Student: The target is Peptidase S16 from Alphaproteobacteria: MTTSPVVAADTLSPTIPVFPLSGALLLPRGELPLHIFEQRYRDMVRDSASAHGLIGMIQPTEPEWTSERPDLYRIGCVGRVSGLRETDDGRYYLTLIGLCRYSVVEELPMAHGYREVVANYEHFLSDLDPPPPSGANREELLAALRNYLDARELETDWTQIGGVDEETLINALAMMCPFDPREKQALLEAPSLAERSEALIALFKMGGMIASGDGPSLLQ

The starting binder is a nanobody (VHH): EVQLVESGGGVVQPGRSLRLSCAASGFTFSVHSMHWVRQAPGKGLEWIGNILQLVLARYNPSLKSLVTISRDDSTNTLYLQMNSLRAEDTAIYYCARELGSLGGYIGPLDYWGKGTLVTVSS

Predicted starting complex, target first:
Amino acid sequence: MTTSPVVAADTLSPTIPVFPLSGALLLPRGELPLHIFEQRYRDMVRDSASAHGLIGMIQPTEPEWTSERPDLYRIGCVGRVSGLRETDDGRYYLTLIGLCRYSVVEELPMAHGYREVVANYEHFLSDLDPPPPSGANREELLAALRNYLDARELETDWTQIGGVDEETLINALAMMCPFDPREKQALLEAPSLAERSEALIALFKMGGMIASGDGPSLLQ
Amino acid sequence: EVQLVESGGGVVQPGRSLRLSCAASGFTFSVHSMHWVRQAPGKGLEWIGNILQLVLARYNPSLKSLVTISRDDSTNTLYLQMNSLRAEDTAIYYCARELGSLGGYIGPLDYWGKGTLVTVSS
């Protein structure tokens, strides 16, 4: 008999460093490649890798260049550092593996040049397990996606898309598509896969109907 | 160590089709945007297109009807299908990995293969 790995709640540190990045979204079991070049975030990666190996992704409510310490949204997602590699000049490449969403209880005083929060995972512990089938309307999602891709001059292999499991499809689309930060936040905060799928459908329909002048404007 | 190895180049007659391969290793292929770029003799680099997760692809508009980019995440392989080849398609063809950007724009390409030469000649 074999057992699958289980991410236990006791591997989730109540205090985590956060990487505020507008437009970036991490979801459970999602993989987010990062390139870390700013000194404060290199310190964050080094410190986390020496300890619990966790980094909380979270969006600021205003773009990070608008102030030294912009306010944060209330919900983010914690990821585990994987594939960490340091370059000759001290930068890092890594992949965050999404574990669990969290709410921010409070932000700690800055002691290390990067921000840290007290995280509450209790309302999101179901994220630690793959969800049961949600009943999301896959045909409607793919139809909306087709219109969205056409409007943005993107193409895909629809046979391969048809073979992707429900969670992977919905969450990868939420993470990779260039939605506005507020739209990304709504996708993150969706209470179920079915509701995330409905939000994606709405976003795809709006993006497919809007003029082509809405090309990619969101950067990490 | 990140490695990208192109193959499938060679001499081909005009009007024919050719499929190039790029074998990737040393990184999580499935979550990276991958690119094809070519360089004709004496010319600068020309971007052909990219492919993201879920096989979403974007193409250089001038090449869109001539090429198809695909990926097989189970074998960590990137493909370029070229149809109705012409003499001006003679070039070195490179695959490249996009430096960890989100949002689908062409970002810095941090690792490149050595390239594979395609010569379209009768």

How does it sit on the target?

Tutor: It has no reliably predicted placement. Every effect here comes from how a structure prediction model rates the interface, so structures and outcomes are computed, not measured. Residues are numbered sequentially along each chain, without an antibody numbering scheme. Each trial edits the baseline, meaning the best design so far, and is compared with it.

Student: What does p.Leu56Trp do in the binder's CDR2 loop?

Tutor: It scores below the starting design, so Leu56 stays. Tryptophan is much bulkier, but neither version has a dependable pose, so contacts cannot explain the drop.

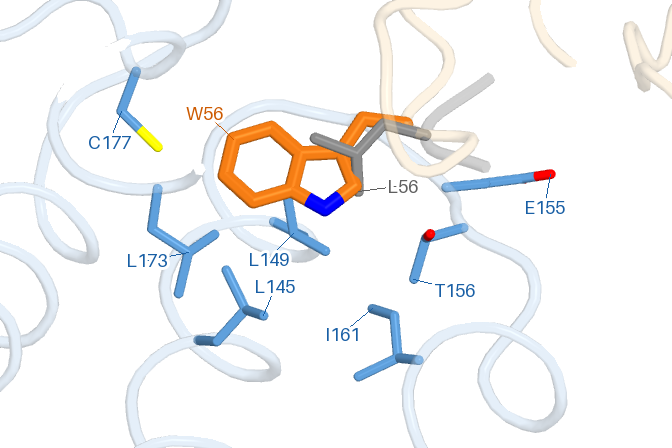
The p.Leu56Trp edit, with the old side chain gray, the new one orange and target residues, including Leu145, Leu149 and Ile161, blue. In every panel, a dashed line is a polar contact in that particular model; some don't hold up in repeat predictions, and the text doesn't count them.

Student: And p.Leu54Thr, in the same loop?

Tutor: That is predicted to impair binding, and Leu54 is retained. Threonine is shorter and more polar, though with both placements uncertain, no particular contact can be blamed.

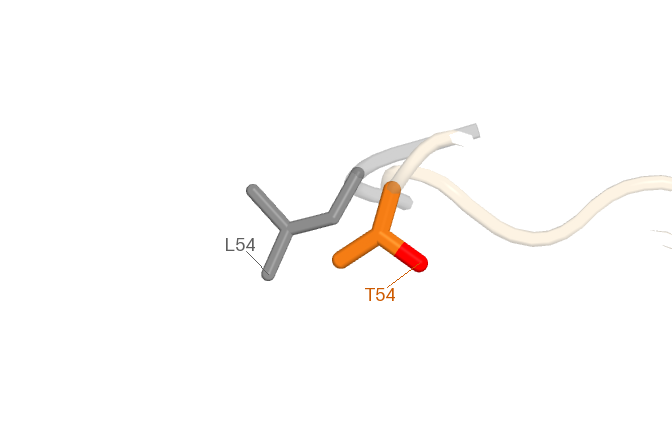
The p.Leu54Thr edit, with the old binder laid onto the new pose and no target residue near enough to draw.

Student: What about p.Ser101Phe in CDR3?

Tutor: It scores about level with the baseline and is not kept. Replacing a small hydroxyl group with an aromatic ring leaves the placement unresolved.

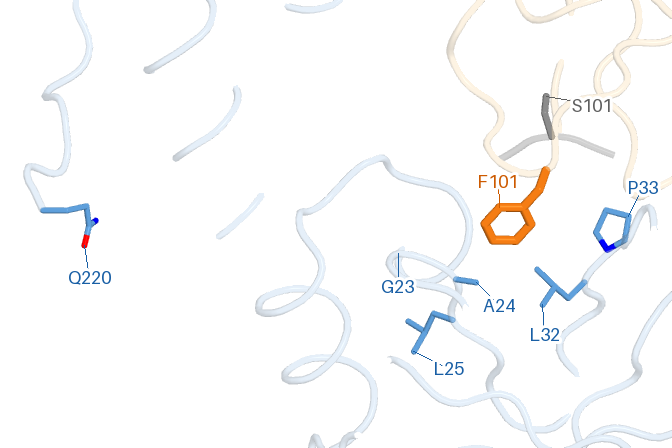
The p.Ser101Phe edit, with target residues including Ala24, Leu25 and Pro33.

Student: How does p.Val55Ser fare in CDR2?

Tutor: It is predicted to improve binding and becomes the baseline. The binder now has a defined pose, in which Ser55 hydrogen-bonds to target Gln160 and, through its backbone, to target Thr156. A hydroxyl probably suits these polar neighbours better than valine's hydrocarbon side chain.

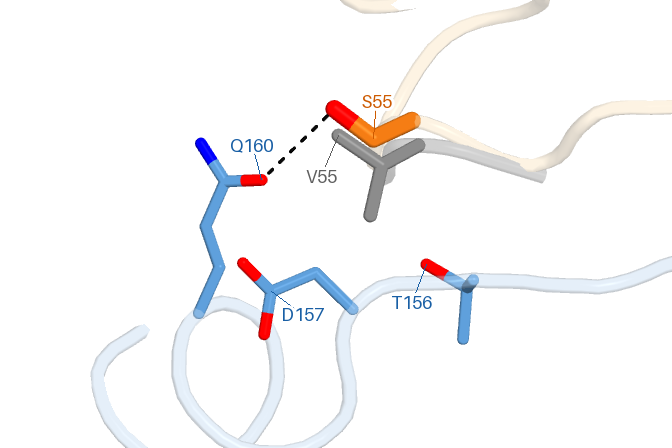
The p.Val55Ser edit beside target Thr156, Asp157 and Gln160.

Student: What happens with p.Gly103Tyr in CDR3?

Tutor: Expected affinity is essentially unchanged, so Gly103 stays. Glycine only brushes the target around Gly23, Met175 to Pro178, and Lys184. Tyrosine rests against target Leu21, but that new contact brings no evident advantage.

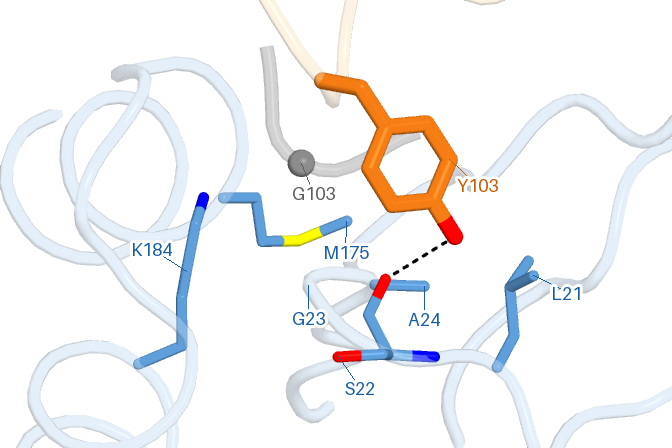
The p.Gly103Tyr edit, with target residues including Leu21, Met175 and Lys184.

Student: Suppose p.Ser55Pro in CDR2 comes together with p.Gly104Leu in CDR3?

Tutor: The pair scores below the baseline and is dropped. Pro55 keeps the backbone bond to target Thr156 but only lies against target Gln160, losing that hydrogen bond. Where Gly104 grazed target Met176, Leu104 bonds to it backbone to backbone and contacts target Leu154 and Pro178.

The binder also moves: its Leu54 reaches target Ala172, its His32 leaves target Pro33, and its Arg58 loses a hydrogen bond to the backbone of target Arg152. Neither edit can be singled out as the cause.

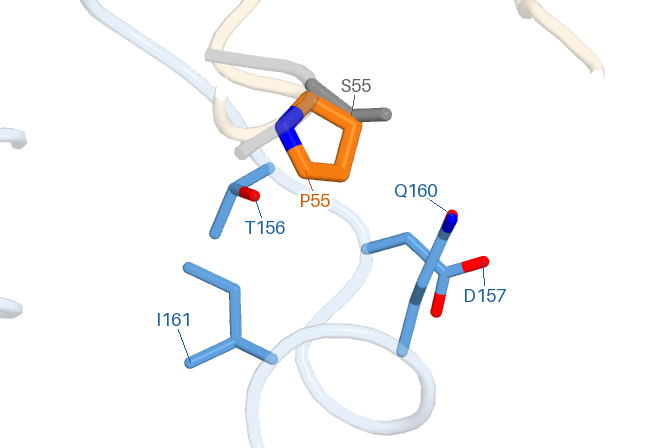
The p.Ser55Pro edit beside target Thr156, Asp157, Gln160 and Ile161.

Student: And p.Gly104Phe alone?

Tutor: This edit is expected to enhance affinity and is carried forward. The pose adjusts, and glycine's glancing contact gives way to a ring nestled among target Tyr148, Leu149, Arg152, Leu154, Met176, Cys177 and Pro178. Phenylalanine plausibly buries a largely hydrophobic patch that glycine leaves uncovered.

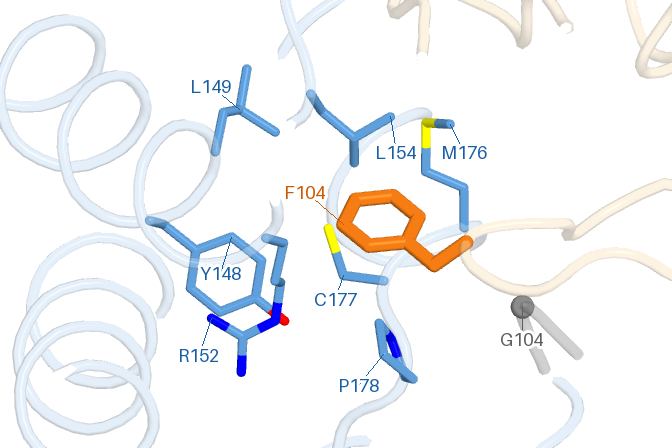
The p.Gly104Phe edit near target Tyr148, Leu154 and Pro178, with the old binder laid onto the new pose.

Student: Back in CDR2, what does p.Leu54Ile do?

Tutor: It scores far below the baseline, so leucine stays. Leu54 contacts target Val164, Leu169 and Leu173, and its backbone bonds to target Thr156. Isoleucine keeps only the two leucine contacts. As the binder repositions, its Ser55 loses the backbone bond to target Thr156 and gains packing against target Gln160, while its Leu56 trades target Leu149 and Met176 for Trp158 and Ile161. Branching closer to the backbone apparently unsettles the loop, even though the side chain remains hydrophobic.

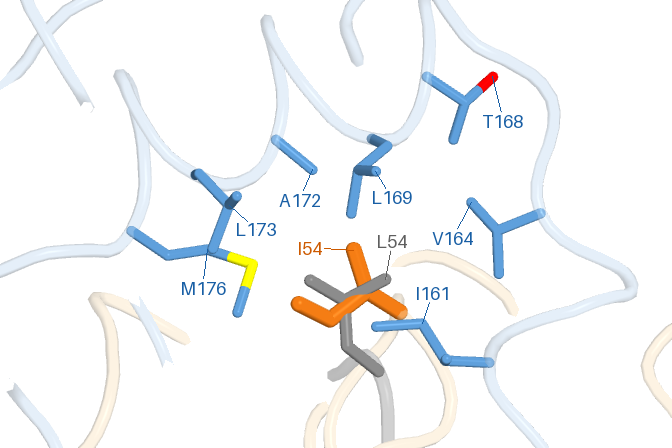
The p.Leu54Ile edit, with target residues including Val164, Leu169 and Leu173.

Student: What is the outcome of p.Phe104Arg?

Tutor: It is expected to reduce affinity and is set aside. The ring's packing disappears, and in an altered pose arginine merely skims target Gly23, Pro178, Phe179, Pro216 and Leu218. Binder Leu102 picks up target Leu21, but a charged side chain seems a poor match for the patch phenylalanine occupies.

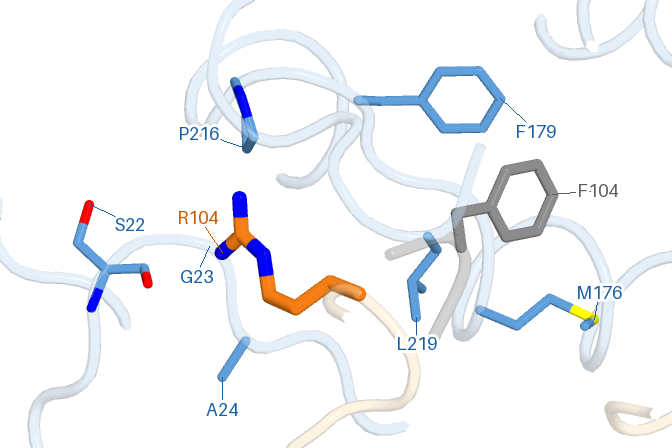
The p.Phe104Arg edit near target Gly23, Phe179 and Pro216, with the old binder laid onto the new pose.

Student: And p.Phe104Val?

Tutor: Valine is predicted to impair binding greatly, so Phe104 remains. It makes no consistent contact with the target. Hydrophobicity alone appears insufficient here, as the side chain also needs the reach to cover the patch.

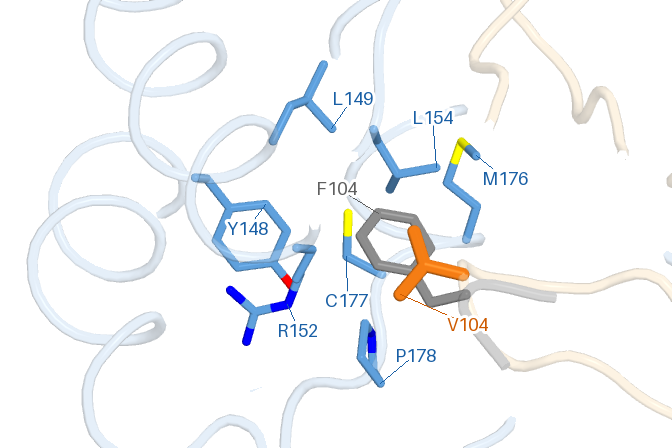
The p.Phe104Val edit, with target residues including Tyr148, Leu154 and Met176.

Student: How does p.Ser55Thr compare?

Tutor: It scores about the same, and the baseline keeps serine. Threonine hydrogen-bonds to target Thr156 and the backbone of target Asp157, and lies against target Gln160 instead of bonding to it. Either small hydroxyl-bearing residue seems able to find partners on this polar stretch.

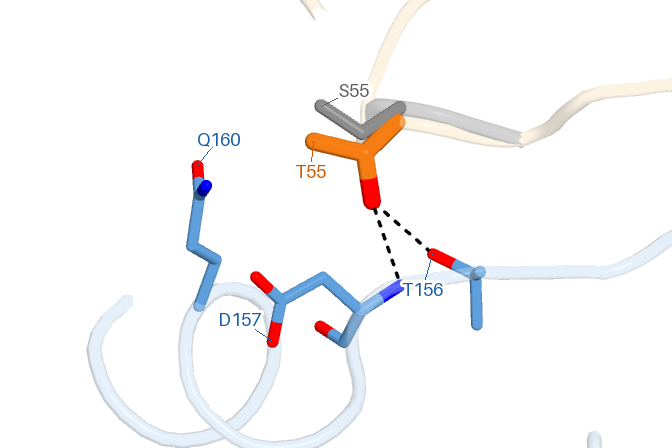
The p.Ser55Thr edit beside target Thr156, Asp157 and Gln160.

Student: What about p.Leu54Glu?

Tutor: It is expected to reduce affinity sharply and is discarded. The binder no longer has a dependable pose. Leucine sits among target Val164, Leu169 and Leu173, where burying a negative charge would probably be costly.

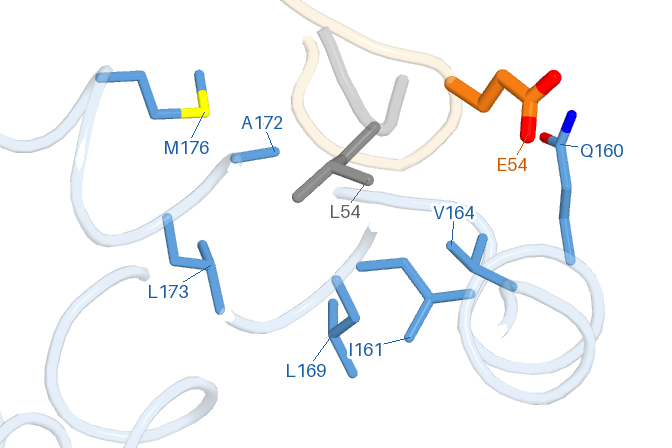
The p.Leu54Glu variant laid onto the earlier design's pose, near target Val164, Leu169 and Leu173.

Student: What if p.Leu56Thr and p.Arg58Leu are combined in CDR2?

Tutor: Together they score far below the baseline, and neither is kept. Leu56 contacts target Leu149, Thr156 and Met176, while Arg58 lies against target Leu154 and hydrogen-bonds to the backbone of target Arg152. The variant cannot be placed reliably. Losing hydrophobic bulk or arginine's hydrogen bond could each matter, but this trial cannot separate them.

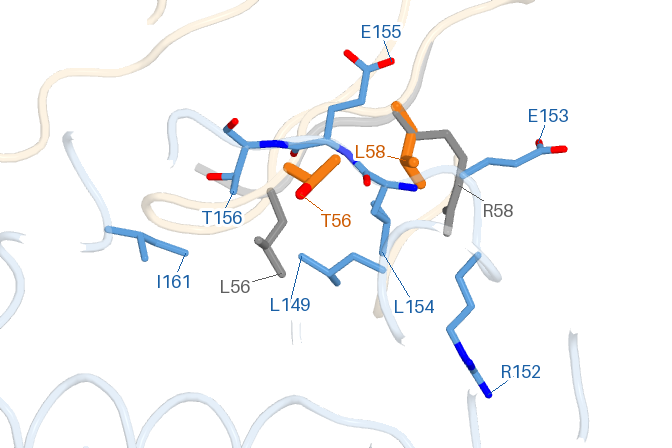
The p.Leu56Thr and p.Arg58Leu variant laid onto the earlier design's pose, near target Leu149, Arg152 and Leu154.

Student: And p.His32Tyr in CDR1 with p.Tyr105Ser in CDR3?

Tutor: This pair scores above the baseline, and both edits go forward. Tyr32 rests on target Pro33, as histidine did. Ser105 hydrogen-bonds to target Asp214, whereas Tyr105 had no stable partner. Binder Gly103 also gains a backbone-to-backbone bond with target Met176. Either edit, or both, could account for the gain.

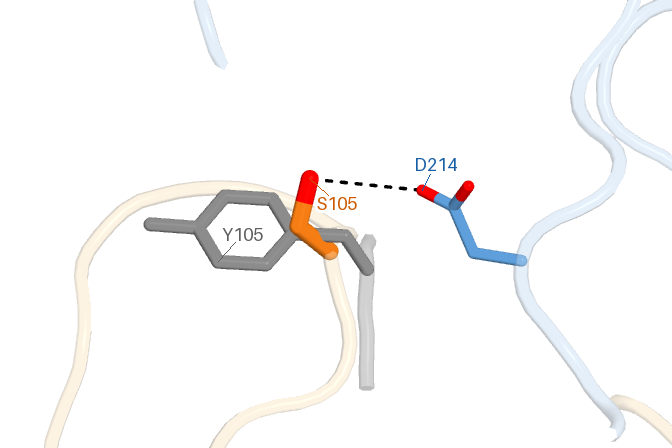
The p.Tyr105Ser edit beside target Asp214.

Student: What does p.Tyr32Gly then do?

Tutor: It is predicted to impair binding, so Tyr32 stays. Glycine loses the contact with target Pro33, and the bond between binder Gly103 and target Met176 goes too. Binder Leu102 now reaches both target residues, apparently without compensating. This suggests a ring is useful at position 32, without showing that tyrosine beats histidine.

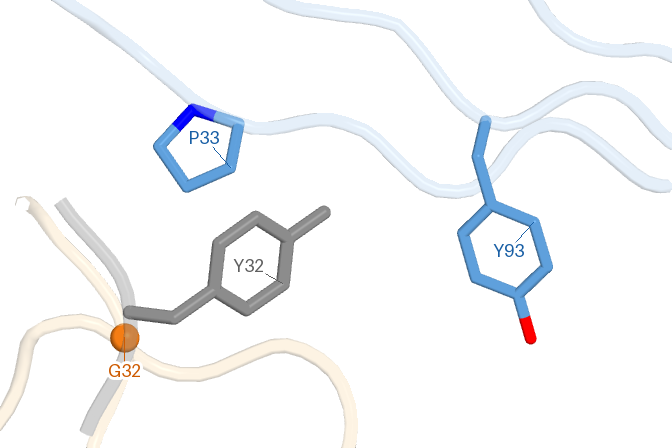
The p.Tyr32Gly edit, with target Pro33 and Tyr93.

Student: How about p.Thr28Arg, also in CDR1?

Tutor: Predicted binding hardly changes, and Thr28 is retained. Threonine touches and hydrogen-bonds to target Thr95, while arginine instead lies against target Glu31 and forms a salt bridge with it. Binder Gly103 loses its bond to target Met176. The gains and losses may simply cancel.

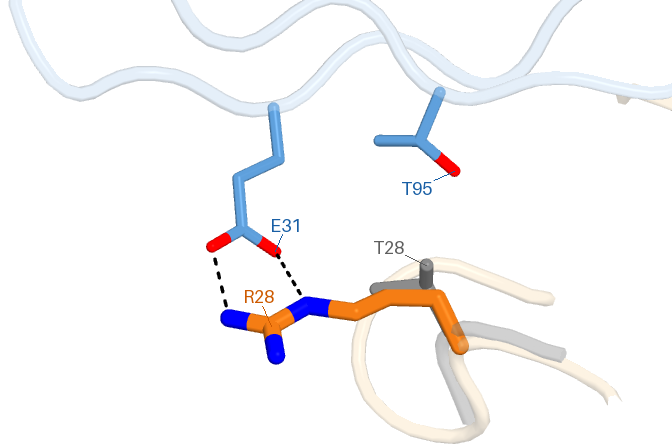
The p.Thr28Arg edit, with target Glu31 and Thr95.

Student: What happens with p.Leu56Phe in CDR2?

Tutor: It is expected to enhance affinity and becomes the baseline. Phenylalanine keeps leucine's contacts with target Leu149, Thr156 and Met176 and adds target Leu145, Ile161 and Leu173, although binder Phe104 gives up target Leu149. The ring probably fills this hydrophobic pocket more completely. Tryptophan may be too large, but it was tried in a design without a settled pose, so that comparison is tentative.

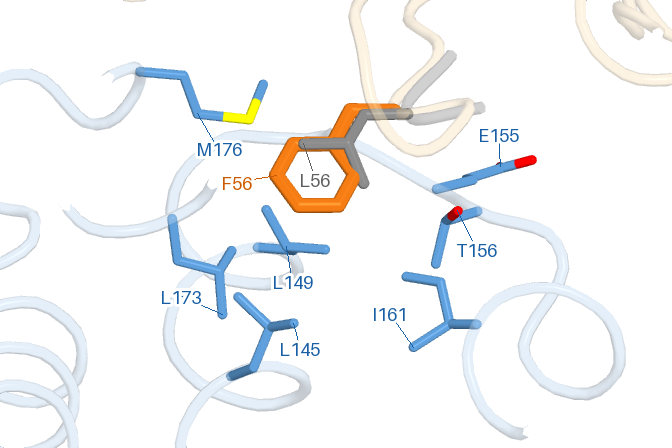
The p.Leu56Phe edit, with target residues including Leu145, Ile161 and Leu173.

Student: Which design comes out best overall?

Tutor: The one carrying p.His32Tyr, p.Val55Ser, p.Leu56Phe, p.Gly104Phe and p.Tyr105Ser. It scores far above the start, and its interface is predicted with confidence.

Its sequence is: EVQLVESGGGVVQPGRSLRLSCAASGFTFSVYSMHWVRQAPGKGLEWIGNILQLSFARYNPSLKSLVTISRDDSTNTLYLQMNSLRAEDTAIYYCARELGSLGFSIGPLDYWGKGTLVTVSS

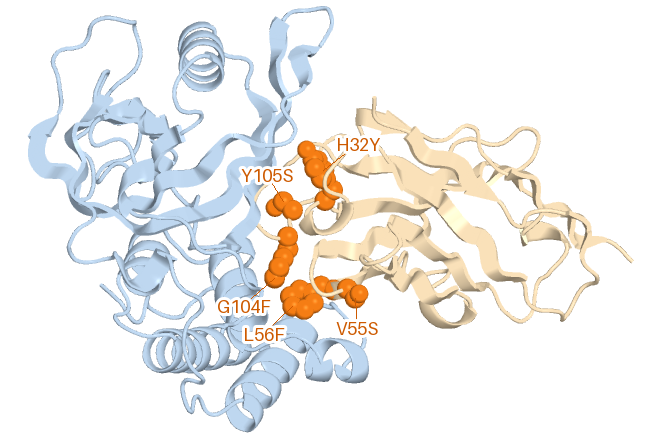
The whole final complex, with the target pale blue, the binder pale orange and side chains that differ from the start as orange spheres.

Student: So what does this target want from a binder?

Tutor: The predictions favor well-fitted hydrophobic side chains against the target's helices and adjoining loops. That means binder Leu54 against target Leu169 and Leu173, binder Phe56 among target Leu145, Leu149 and Met176, and binder Phe104 against target Tyr148, Leu154 and Pro178.

Alongside these, they favor serine or threonine at binder position 55 and a CDR2 backbone placed to hydrogen-bond with target Glu155 and Thr156. Binder Arg58 bonds to the backbone of target Arg152, though its contribution is never isolated. On the target's strands, they favor a ring at binder position 32 against target Pro33. Binder Ser105 is less certain, since it arrives in a pair and its bond to target Asp214 is not among the final contacts.

They disfavor charge at binder positions 54 and 104, branching near the backbone at 54, a short side chain at 104 and glycine at 32. The larger residues tried at 28, 101 and 103 bring no predicted benefit, so added bulk seems to pay only where there is a matching surface to cover.